Interviewer: The starting design is a 66-residue minibinder: MNPDNLDDLEFLIAFFSRIVNRVVRKLFKYKKNGAPKEAYEEALDDLEEYRQEKVYYEYLYYEQSQ

Its target is a DUF2262 domain-containing protein from Ruminococcus, possibly just one domain of it: MSFLDKLFGKERKPKPEPYTVDTEFGKFTMEYWDKEKTKPCYAYLGFAEWTDESGTYDIYNVEIDCDSEETFEMKNGLATLKKLMSEQEFWLERARQGAAEYFLTEDGTVLTWVEDENGTEVELPPEEFKKLLHVVSIHIYADDNICLVLDGSYNGNSLYTDHCISVSLNSKGEVEGCSL

Here is the predicted structure of the unmutated complex.
Amino acid sequence: MSFLDKLFGKERKPKPEPYTVDTEFGKFTMEYWDKEKTKPCYAYLGFAEWTDESGTYDIYNVEIDCDSEETFEMKNGLATLKKLMSEQEFWLERARQGAAEYFLTEDGTVLTWVEDENGTEVELPPEEFKKLLHVVSIHIYADDNICLVLDGSYNGNSLYTDHCISVSLNSKGEVEGCSL
Amino acid sequence: MNPDNLDDLEFLIAFFSRIVNRVVRKLFKYKKNGAPKEAYEEALDDLEEYRQEKVYYEYLYYEQSQ
Repeated sequence: MSFLDKLFGKERKPKPEPYTVDTEFGKFTMEYWDKEKTKPCYAYLGFAEWTDESGTYDIYNVEIDCDSEETFEMKNGLATLKKLMSEQEFWLERARQGAAEYFLTEDGTVLTWVEDENGTEVELPPEEFKKLLHVVSIHIYADDNICLVLDGSYNGNSLYTDHCISVSLNSKGEVEGCSL
Repeated sequence: MNPDNLDDLEFLIAFFSRIVNRVVRKLFKYKKNGAPKEAYEEALDDLEEYRQEKVYYEYLYYEQSQ
């Protein structure tokens, strides 16, 4: 689609309706590989509320895989999301700890990409680093593994520029990986 | 940019992932600061559009890697 088509494409052509489901956490919408919405991803996108020590806010990227690639049902994933939402402090702490350990230096500080006045990357004590992080995205996989994406800033600068921290956990809350 | 090249597809996926992150950060600030409804809704529309771009290039990457 050209730039001009996007600019003038506001005119009222019907667009395909995605499949949606109402849940206790709000409306979740099937993702599709194509703009015509004919090739379902077998994963839903929705929102959820998160509460941490800085207050309550919306997570705009909550993705839940269907129970399999043969069904639009997401019973397993909704049960897992309910577990996450009922134990937010536990899951947040596990993800924060995983992120801190991933960037941990030999000196026991956590490396960030924020630069001080001399152009030196700032290193923070682990507990100070962890308190800067908040959940911005959740992905619940068909096998009940979970990715929590964390973001944060230090002195007004994003900790890892445009990157957020992806923390992979199993259904028991054990950290299995971390990446940018 | 060539969608038949896995390196170009990886670049596009990463590019749109970073744009999605910036829109999510904007939404977070808008909600916290009480932005006008119209600005908030425009950002939600942007999020949907950019996520769809990311998903499209992920699909192409998946097909090329088979």

How does the binder sit?

Designer: It lays two helices against the target. All structures and outcomes here are computed, not measured. The first helix reaches the target's Asp151 and its loop around Asp162, while the second runs past the target's Tyr60, Glu63, Glu31 and Trp33.

Interviewer: The binder's Tyr40 rests against the target's Tyr60 and hydrogen-bonds to it. Hypothetically, would Tyr40Phe make binding worse or better?

Designer: Better, by prediction, so this becomes the running best. Phenylalanine keeps the packing without the hydrogen bond, suggesting that the ring matters here and the hydroxyl is dispensable.

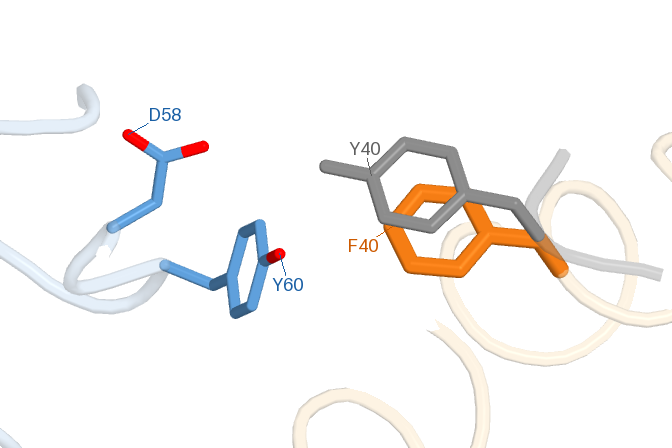
Tyr40Phe beside target Asp58 and Tyr60, with the old side chain gray, the new one orange and target residues blue. Throughout, dashed lines are the polar contacts of just the one model drawn; some don't hold up in repeat predictions, and the text doesn't count them.

Interviewer: Our Arg25 forms a salt bridge with target Asp151 and hydrogen bonds to the backbone of Thr161 and His163. Would Arg25Gln improve the binder?

Designer: Probably not; it looks far worse, with no reliable bound arrangement. Glutamine is shorter and uncharged, and presumably cannot hold the acid and the loop together.

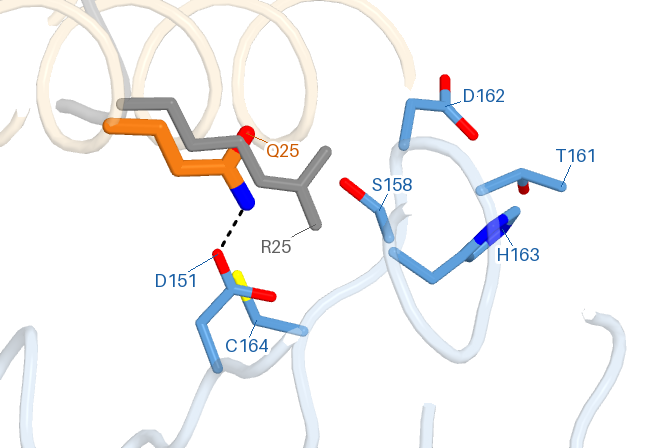
Arg25Gln near target Asp151, Thr161, Asp162 and His163.

Interviewer: Our Arg51 lies against target Leu45 and hydrogen-bonds to Asn61. Could Arg51Tyr boost binding?

Designer: No, predicted binding falls sharply, and the binder's placement becomes uncertain. A rigid, neutral ring may be a poor substitute for a flexible cation near the target's Glu31 and Glu63.

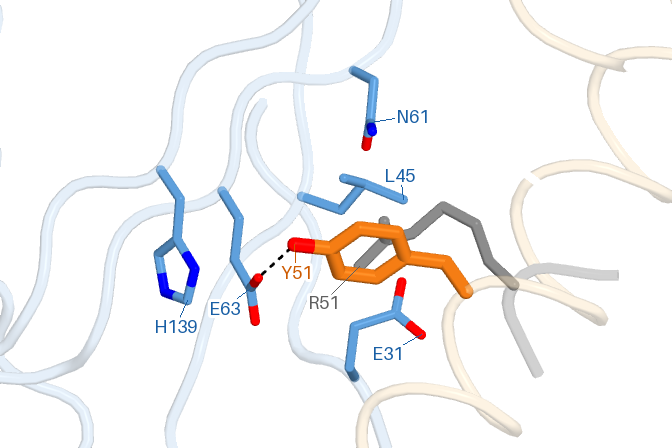
Arg51Tyr among target Glu31, Leu45, Asn61 and Glu63.

Interviewer: Our Gln52 hydrogen-bonds to the target backbone at Tyr32 and Trp33. Would Gln52Glu weaken binding or strengthen it?

Designer: Neither, in the model, so glutamine stays. Glutamate trades the backbone bonds for a salt bridge with target Lys37, apparently an even exchange.

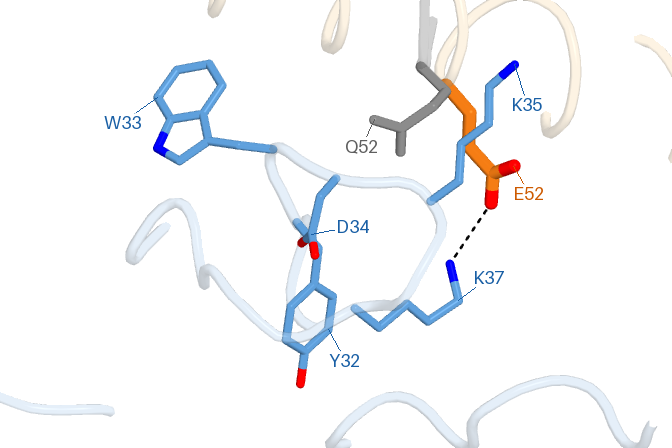
Gln52Glu beside target Tyr32, Trp33 and Lys37.

Interviewer: Our Asn21 hydrogen-bonds to the backbone of target Asp162 and touches Cys164. Would Asn21Leu make a better binder?

Designer: Probably not; it looks worse. Leucine still meets Cys164, but its side chain cannot form a hydrogen bond, which likely accounts for the loss.

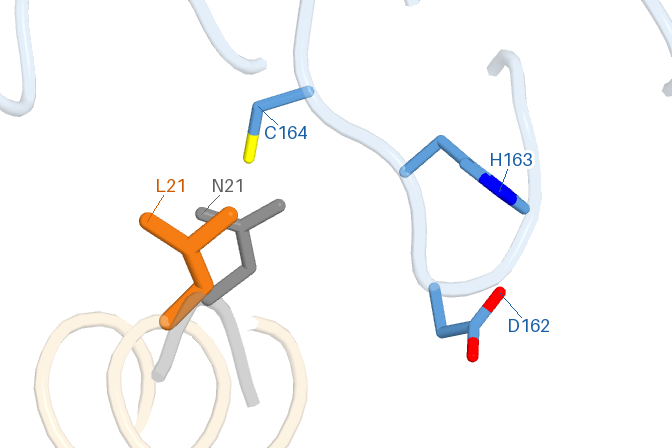
Asn21Leu beside target Asp162, His163 and Cys164.

Interviewer: Our Asn21 and Arg25 hold that loop, while Leu27 leans on target Tyr60. Could Asn21Asp, Arg25Leu and Leu27Ile together raise affinity?

Designer: No, computed binding is much poorer, and no dependable complex emerges. Removing a positive charge and adding a negative one beside the target's acids is a plausible cause, though the three effects cannot be separated.

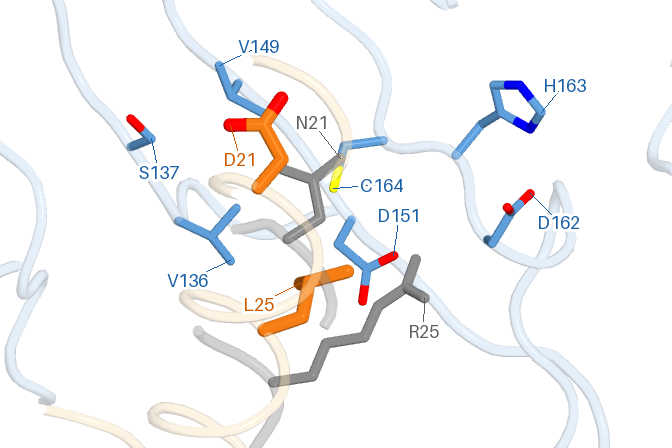
Arg25Leu and Asn21Asp near target Asp151, Asp162 and Cys164.

Interviewer: Our Leu47 also touches target Tyr60. Hypothetically, would Leu47Asn hurt or help?

Designer: It is predicted to help, and joins Tyr40Phe in the running best. Asparagine hydrogen-bonds to target Asn61, and our Arg25 gains a bond to target Ser158. A small amide seems to suit this polar neighbor.

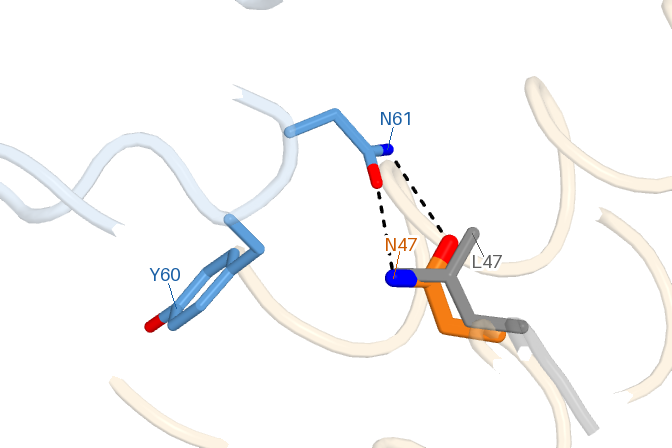
Leu47Asn beside target Tyr60 and Asn61.

Interviewer: Our Arg51 now forms salt bridges with target Glu31 and Glu63, besides touching Leu45 and Asn61. Would Arg51Gln be an improvement?

Designer: Probably not; the design looks worse. Glutamine only grazes those residues, suggesting that the site needs arginine's reach and charge.

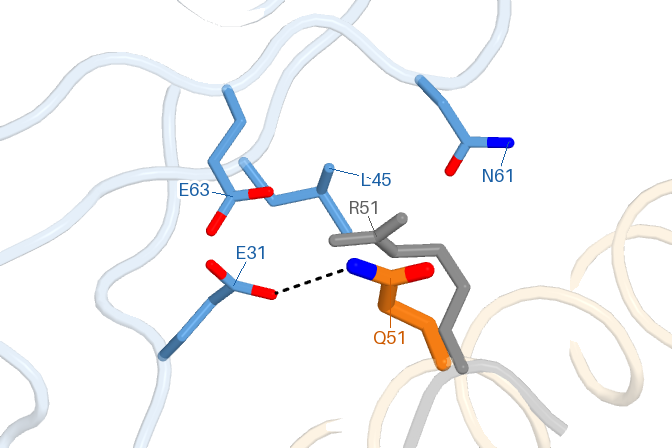
Arg51Gln among target Glu31, Leu45, Asn61 and Glu63.

Interviewer: Our Asn47, Gln52 and Tyr59 meet target Asn61, Lys35 and Trp33, respectively. Could Asn47Gln, Gln52Trp and Tyr59Gln boost binding?

Designer: No, a large drop is predicted, and the binder cannot be placed with confidence. Altering length, bulk and aromatic packing along the second helix may spoil its fit, but no single change can be blamed.

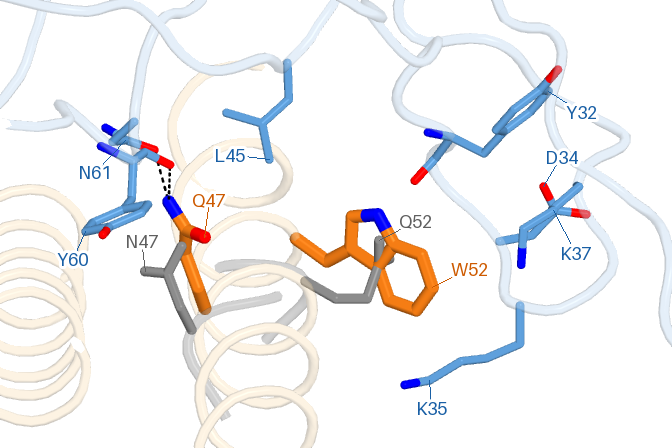
Gln52Trp and Asn47Gln near target Tyr32, Lys35 and Asn61.

Interviewer: Our Tyr56 just brushes target Trp33. Would Tyr56Phe make binding worse or better?

Designer: Neither, as modelled, so it is not kept. Phenylalanine makes the same faint contact, and the hydroxyl appears to add little in this design.

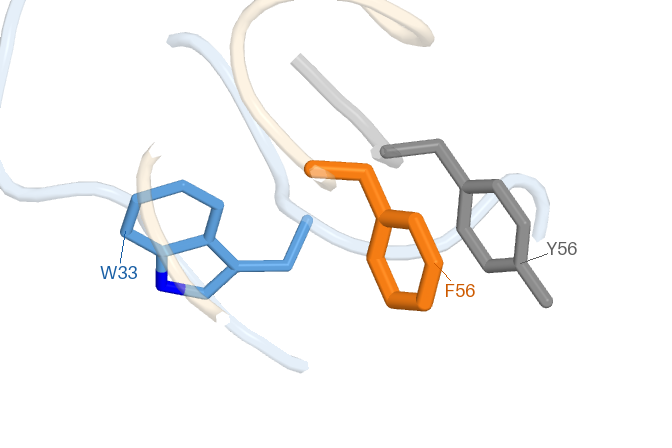
Tyr56Phe beside target Trp33.

Interviewer: Our Glu53 scarcely reaches target Lys35. Would Glu53Leu make the binder better?

Designer: Probably not; it looks unchanged, and glutamate stays. Leucine finds no lasting partner, but there seems to be little contact to lose.

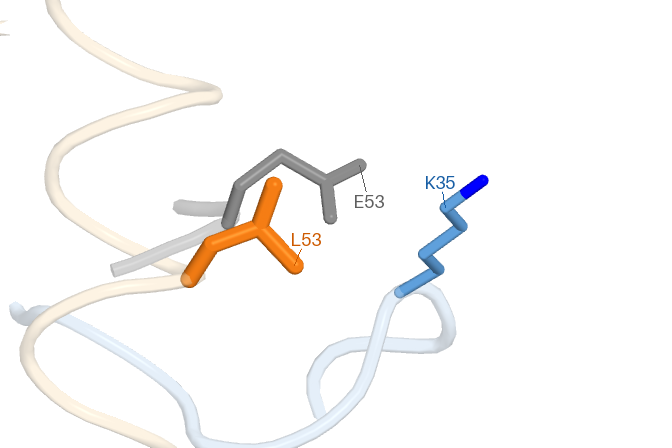
Glu53Leu near target Lys35.

Interviewer: Back at our Tyr56, on the fringe of target Trp33, could Tyr56Gln strengthen binding?

Designer: No, binding is expected to stay level, so tyrosine remains. Glutamine also skims Trp33, suggesting that the ring contributes little direct packing.

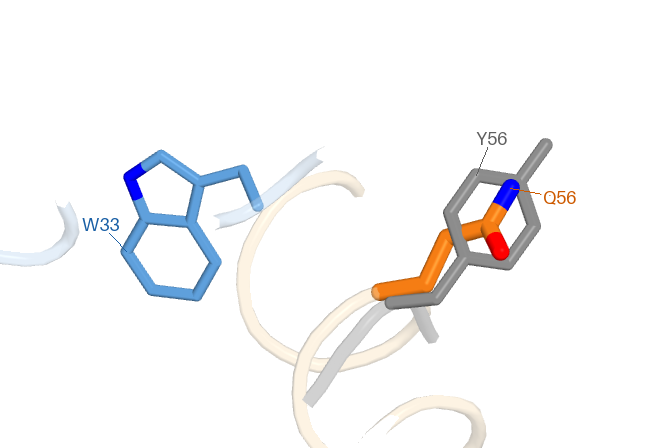
Tyr56Gln beside target Trp33.

Interviewer: Our Arg22 forms a salt bridge with target Asp162, while our Leu27 and Glu53 sit by target Tyr60 and Lys35. Would Arg22Ala, Leu27Met and Glu53Lys hurt or help?

Designer: They are predicted to hurt. Methionine keeps the Tyr60 contact, but neither alanine nor lysine holds the target, and our Arg25 loses its bond to Ser158. The missing salt bridge may contribute, though it is not tested alone.

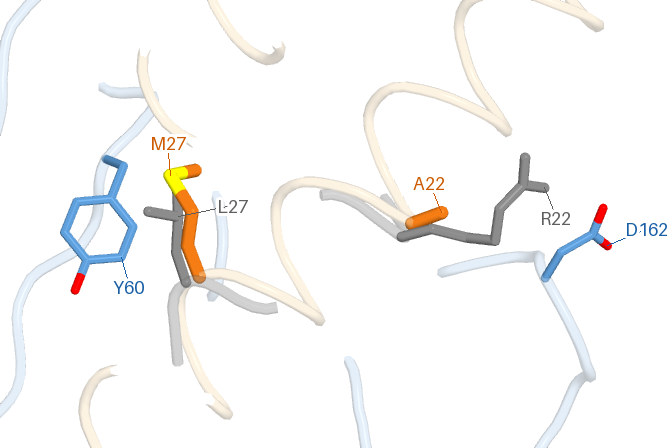
Leu27Met and Arg22Ala with target Tyr60 and Asp162.

Interviewer: Our Ser17 has no consistent contact with the target. Would Ser17Lys improve the binder?

Designer: Probably, yes, and it enters the running best. The longer lysine only just reaches target Ser166 and Leu180, contacts too light to explain the gain.

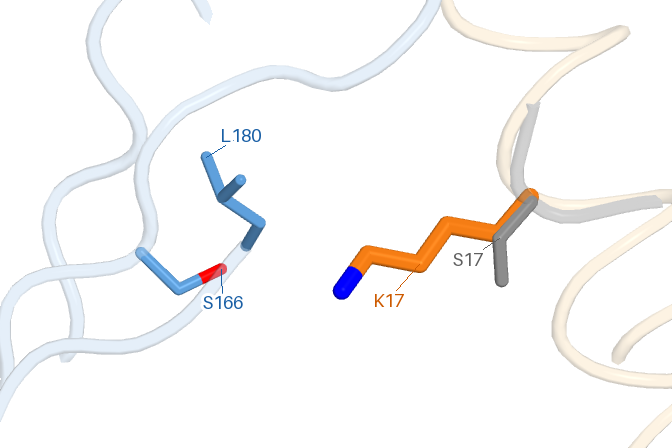
Ser17Lys near target Ser166 and Leu180.

Interviewer: Our Asn21 holds the target's Asp162 backbone, Phe28 touches its Tyr57, and Arg51 pairs with its Glu31 and Glu63. Could Asn21Leu, Phe28Arg and Arg51Gln raise affinity?

Designer: No, they likely reduce it, by prediction. Leucine rests on target His163 and Cys164, arginine engages His134, and glutamine hydrogen-bonds to the glutamates in place of the salt bridges. Asn21Leu and Arg51Gln each look worse alone, making them the likelier causes.

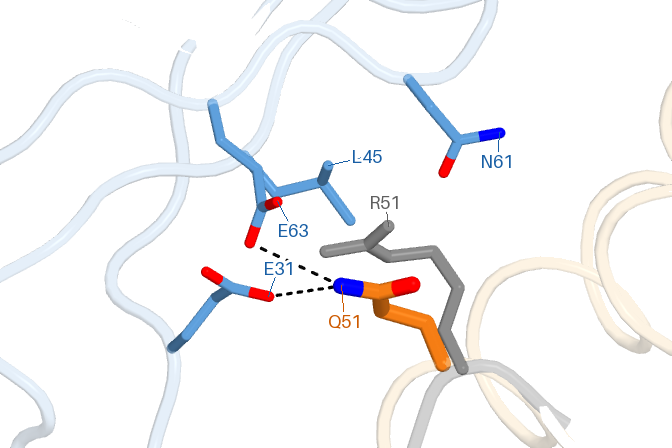
Arg51Gln with target Glu31, Leu45, Asn61 and Glu63.

Interviewer: With Lys17 in the binder, our Tyr56 still grazes target Trp33. Hypothetically, would Tyr56Phe now be worse or better?

Designer: Far worse, in this prediction, with no trustworthy placement. The same change looks neutral without Lys17, and the contacts do not explain the difference. Tyrosine stays.

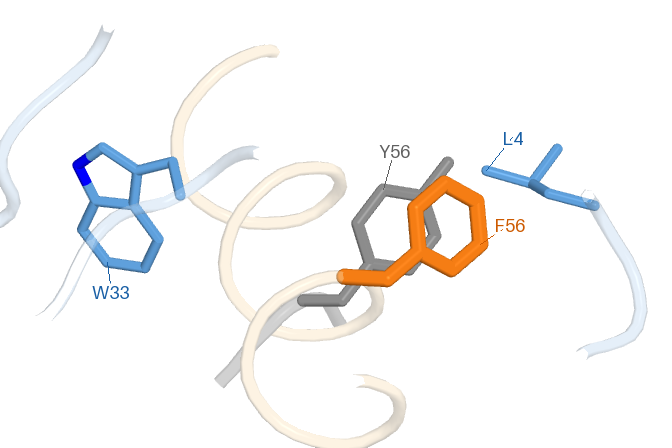
Tyr56Phe with target Leu4 and Trp33.

Interviewer: Our Phe28 touches target Tyr57, our Glu53 now forms a salt bridge with target Lys35, and our Val55 rests on target Trp33. Would Phe28Arg, Glu53Gln and Val55Ile make the binder better?

Designer: Probably, yes, and all three are kept. Arginine lies against target His134 and hydrogen-bonds to it, glutamine lets go of Lys35, and the larger isoleucine reaches Glu31 as well as Trp33. Our Val24 also regains contact with target Val136. These gains may outweigh the lost salt bridge, but the credit belongs to the set.

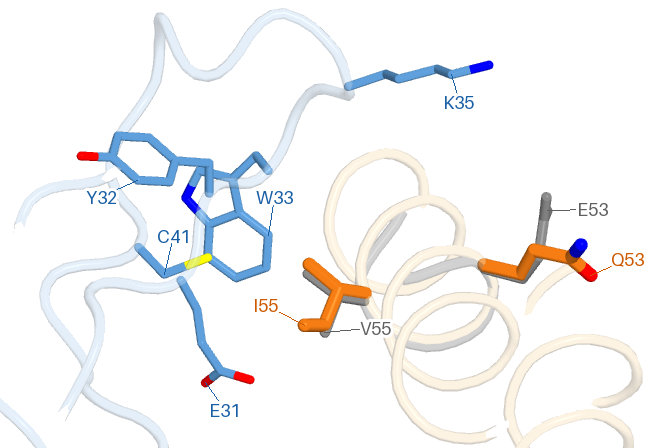
Val55Ile and Glu53Gln near target Glu31, Trp33 and Lys35.

Interviewer: Which design is best overall?

Designer: That one, carrying Ser17Lys, Phe28Arg, Tyr40Phe, Leu47Asn, Glu53Gln and Val55Ile. It is predicted to bind far better than the start, with a confidently modelled interface.

Its sequence is: MNPDNLDDLEFLIAFFKRIVNRVVRKLRKYKKNGAPKEAFEEALDDNEEYRQQKIYYEYLYYEQSQ

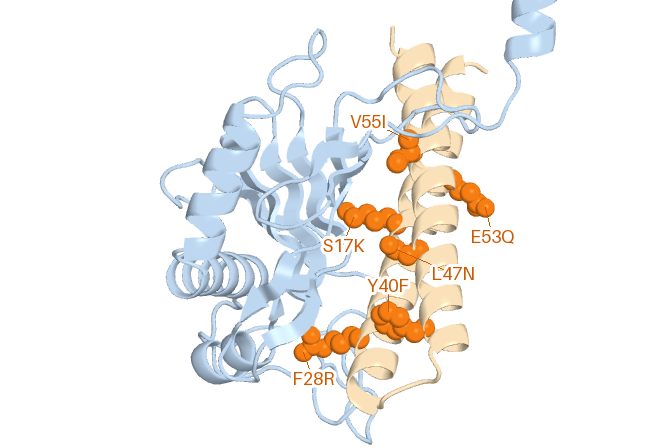
The final complex, with the target pale blue, the binder pale orange and side chains that differ from the start as orange spheres.

Interviewer: What does this target want from a binder?

Designer: The predictions favor long, positive side chains at two acidic patches: binder Arg25 at target Asp151 and the nearby loop backbone, and binder Arg51 at target Glu31 and Glu63. They also favor small amides, with binder Asn21 bonding to the target's Asp162 backbone and binder Asn47 to its Asn61. The binder's Arg18 and Arg22 add contacts with Asp162.

Around these, the favored design covers the target's aromatic rings with largely nonpolar side chains: binder Leu27, Phe40 and Leu44 on Tyr60, and binder Ile55 and Tyr59 on Trp33. Binder Arg28, at target His134, is supported only together with Gln53 and Ile55, and Lys17 helps for unclear reasons.

The predictions argue against replacing the binder's Arg25 or Arg51, or giving up Asn21's hydrogen bond for a greasy contact. Binder positions 52 and 53 show some tolerance, while the conflicting results at 56 make tyrosine the cautious choice there.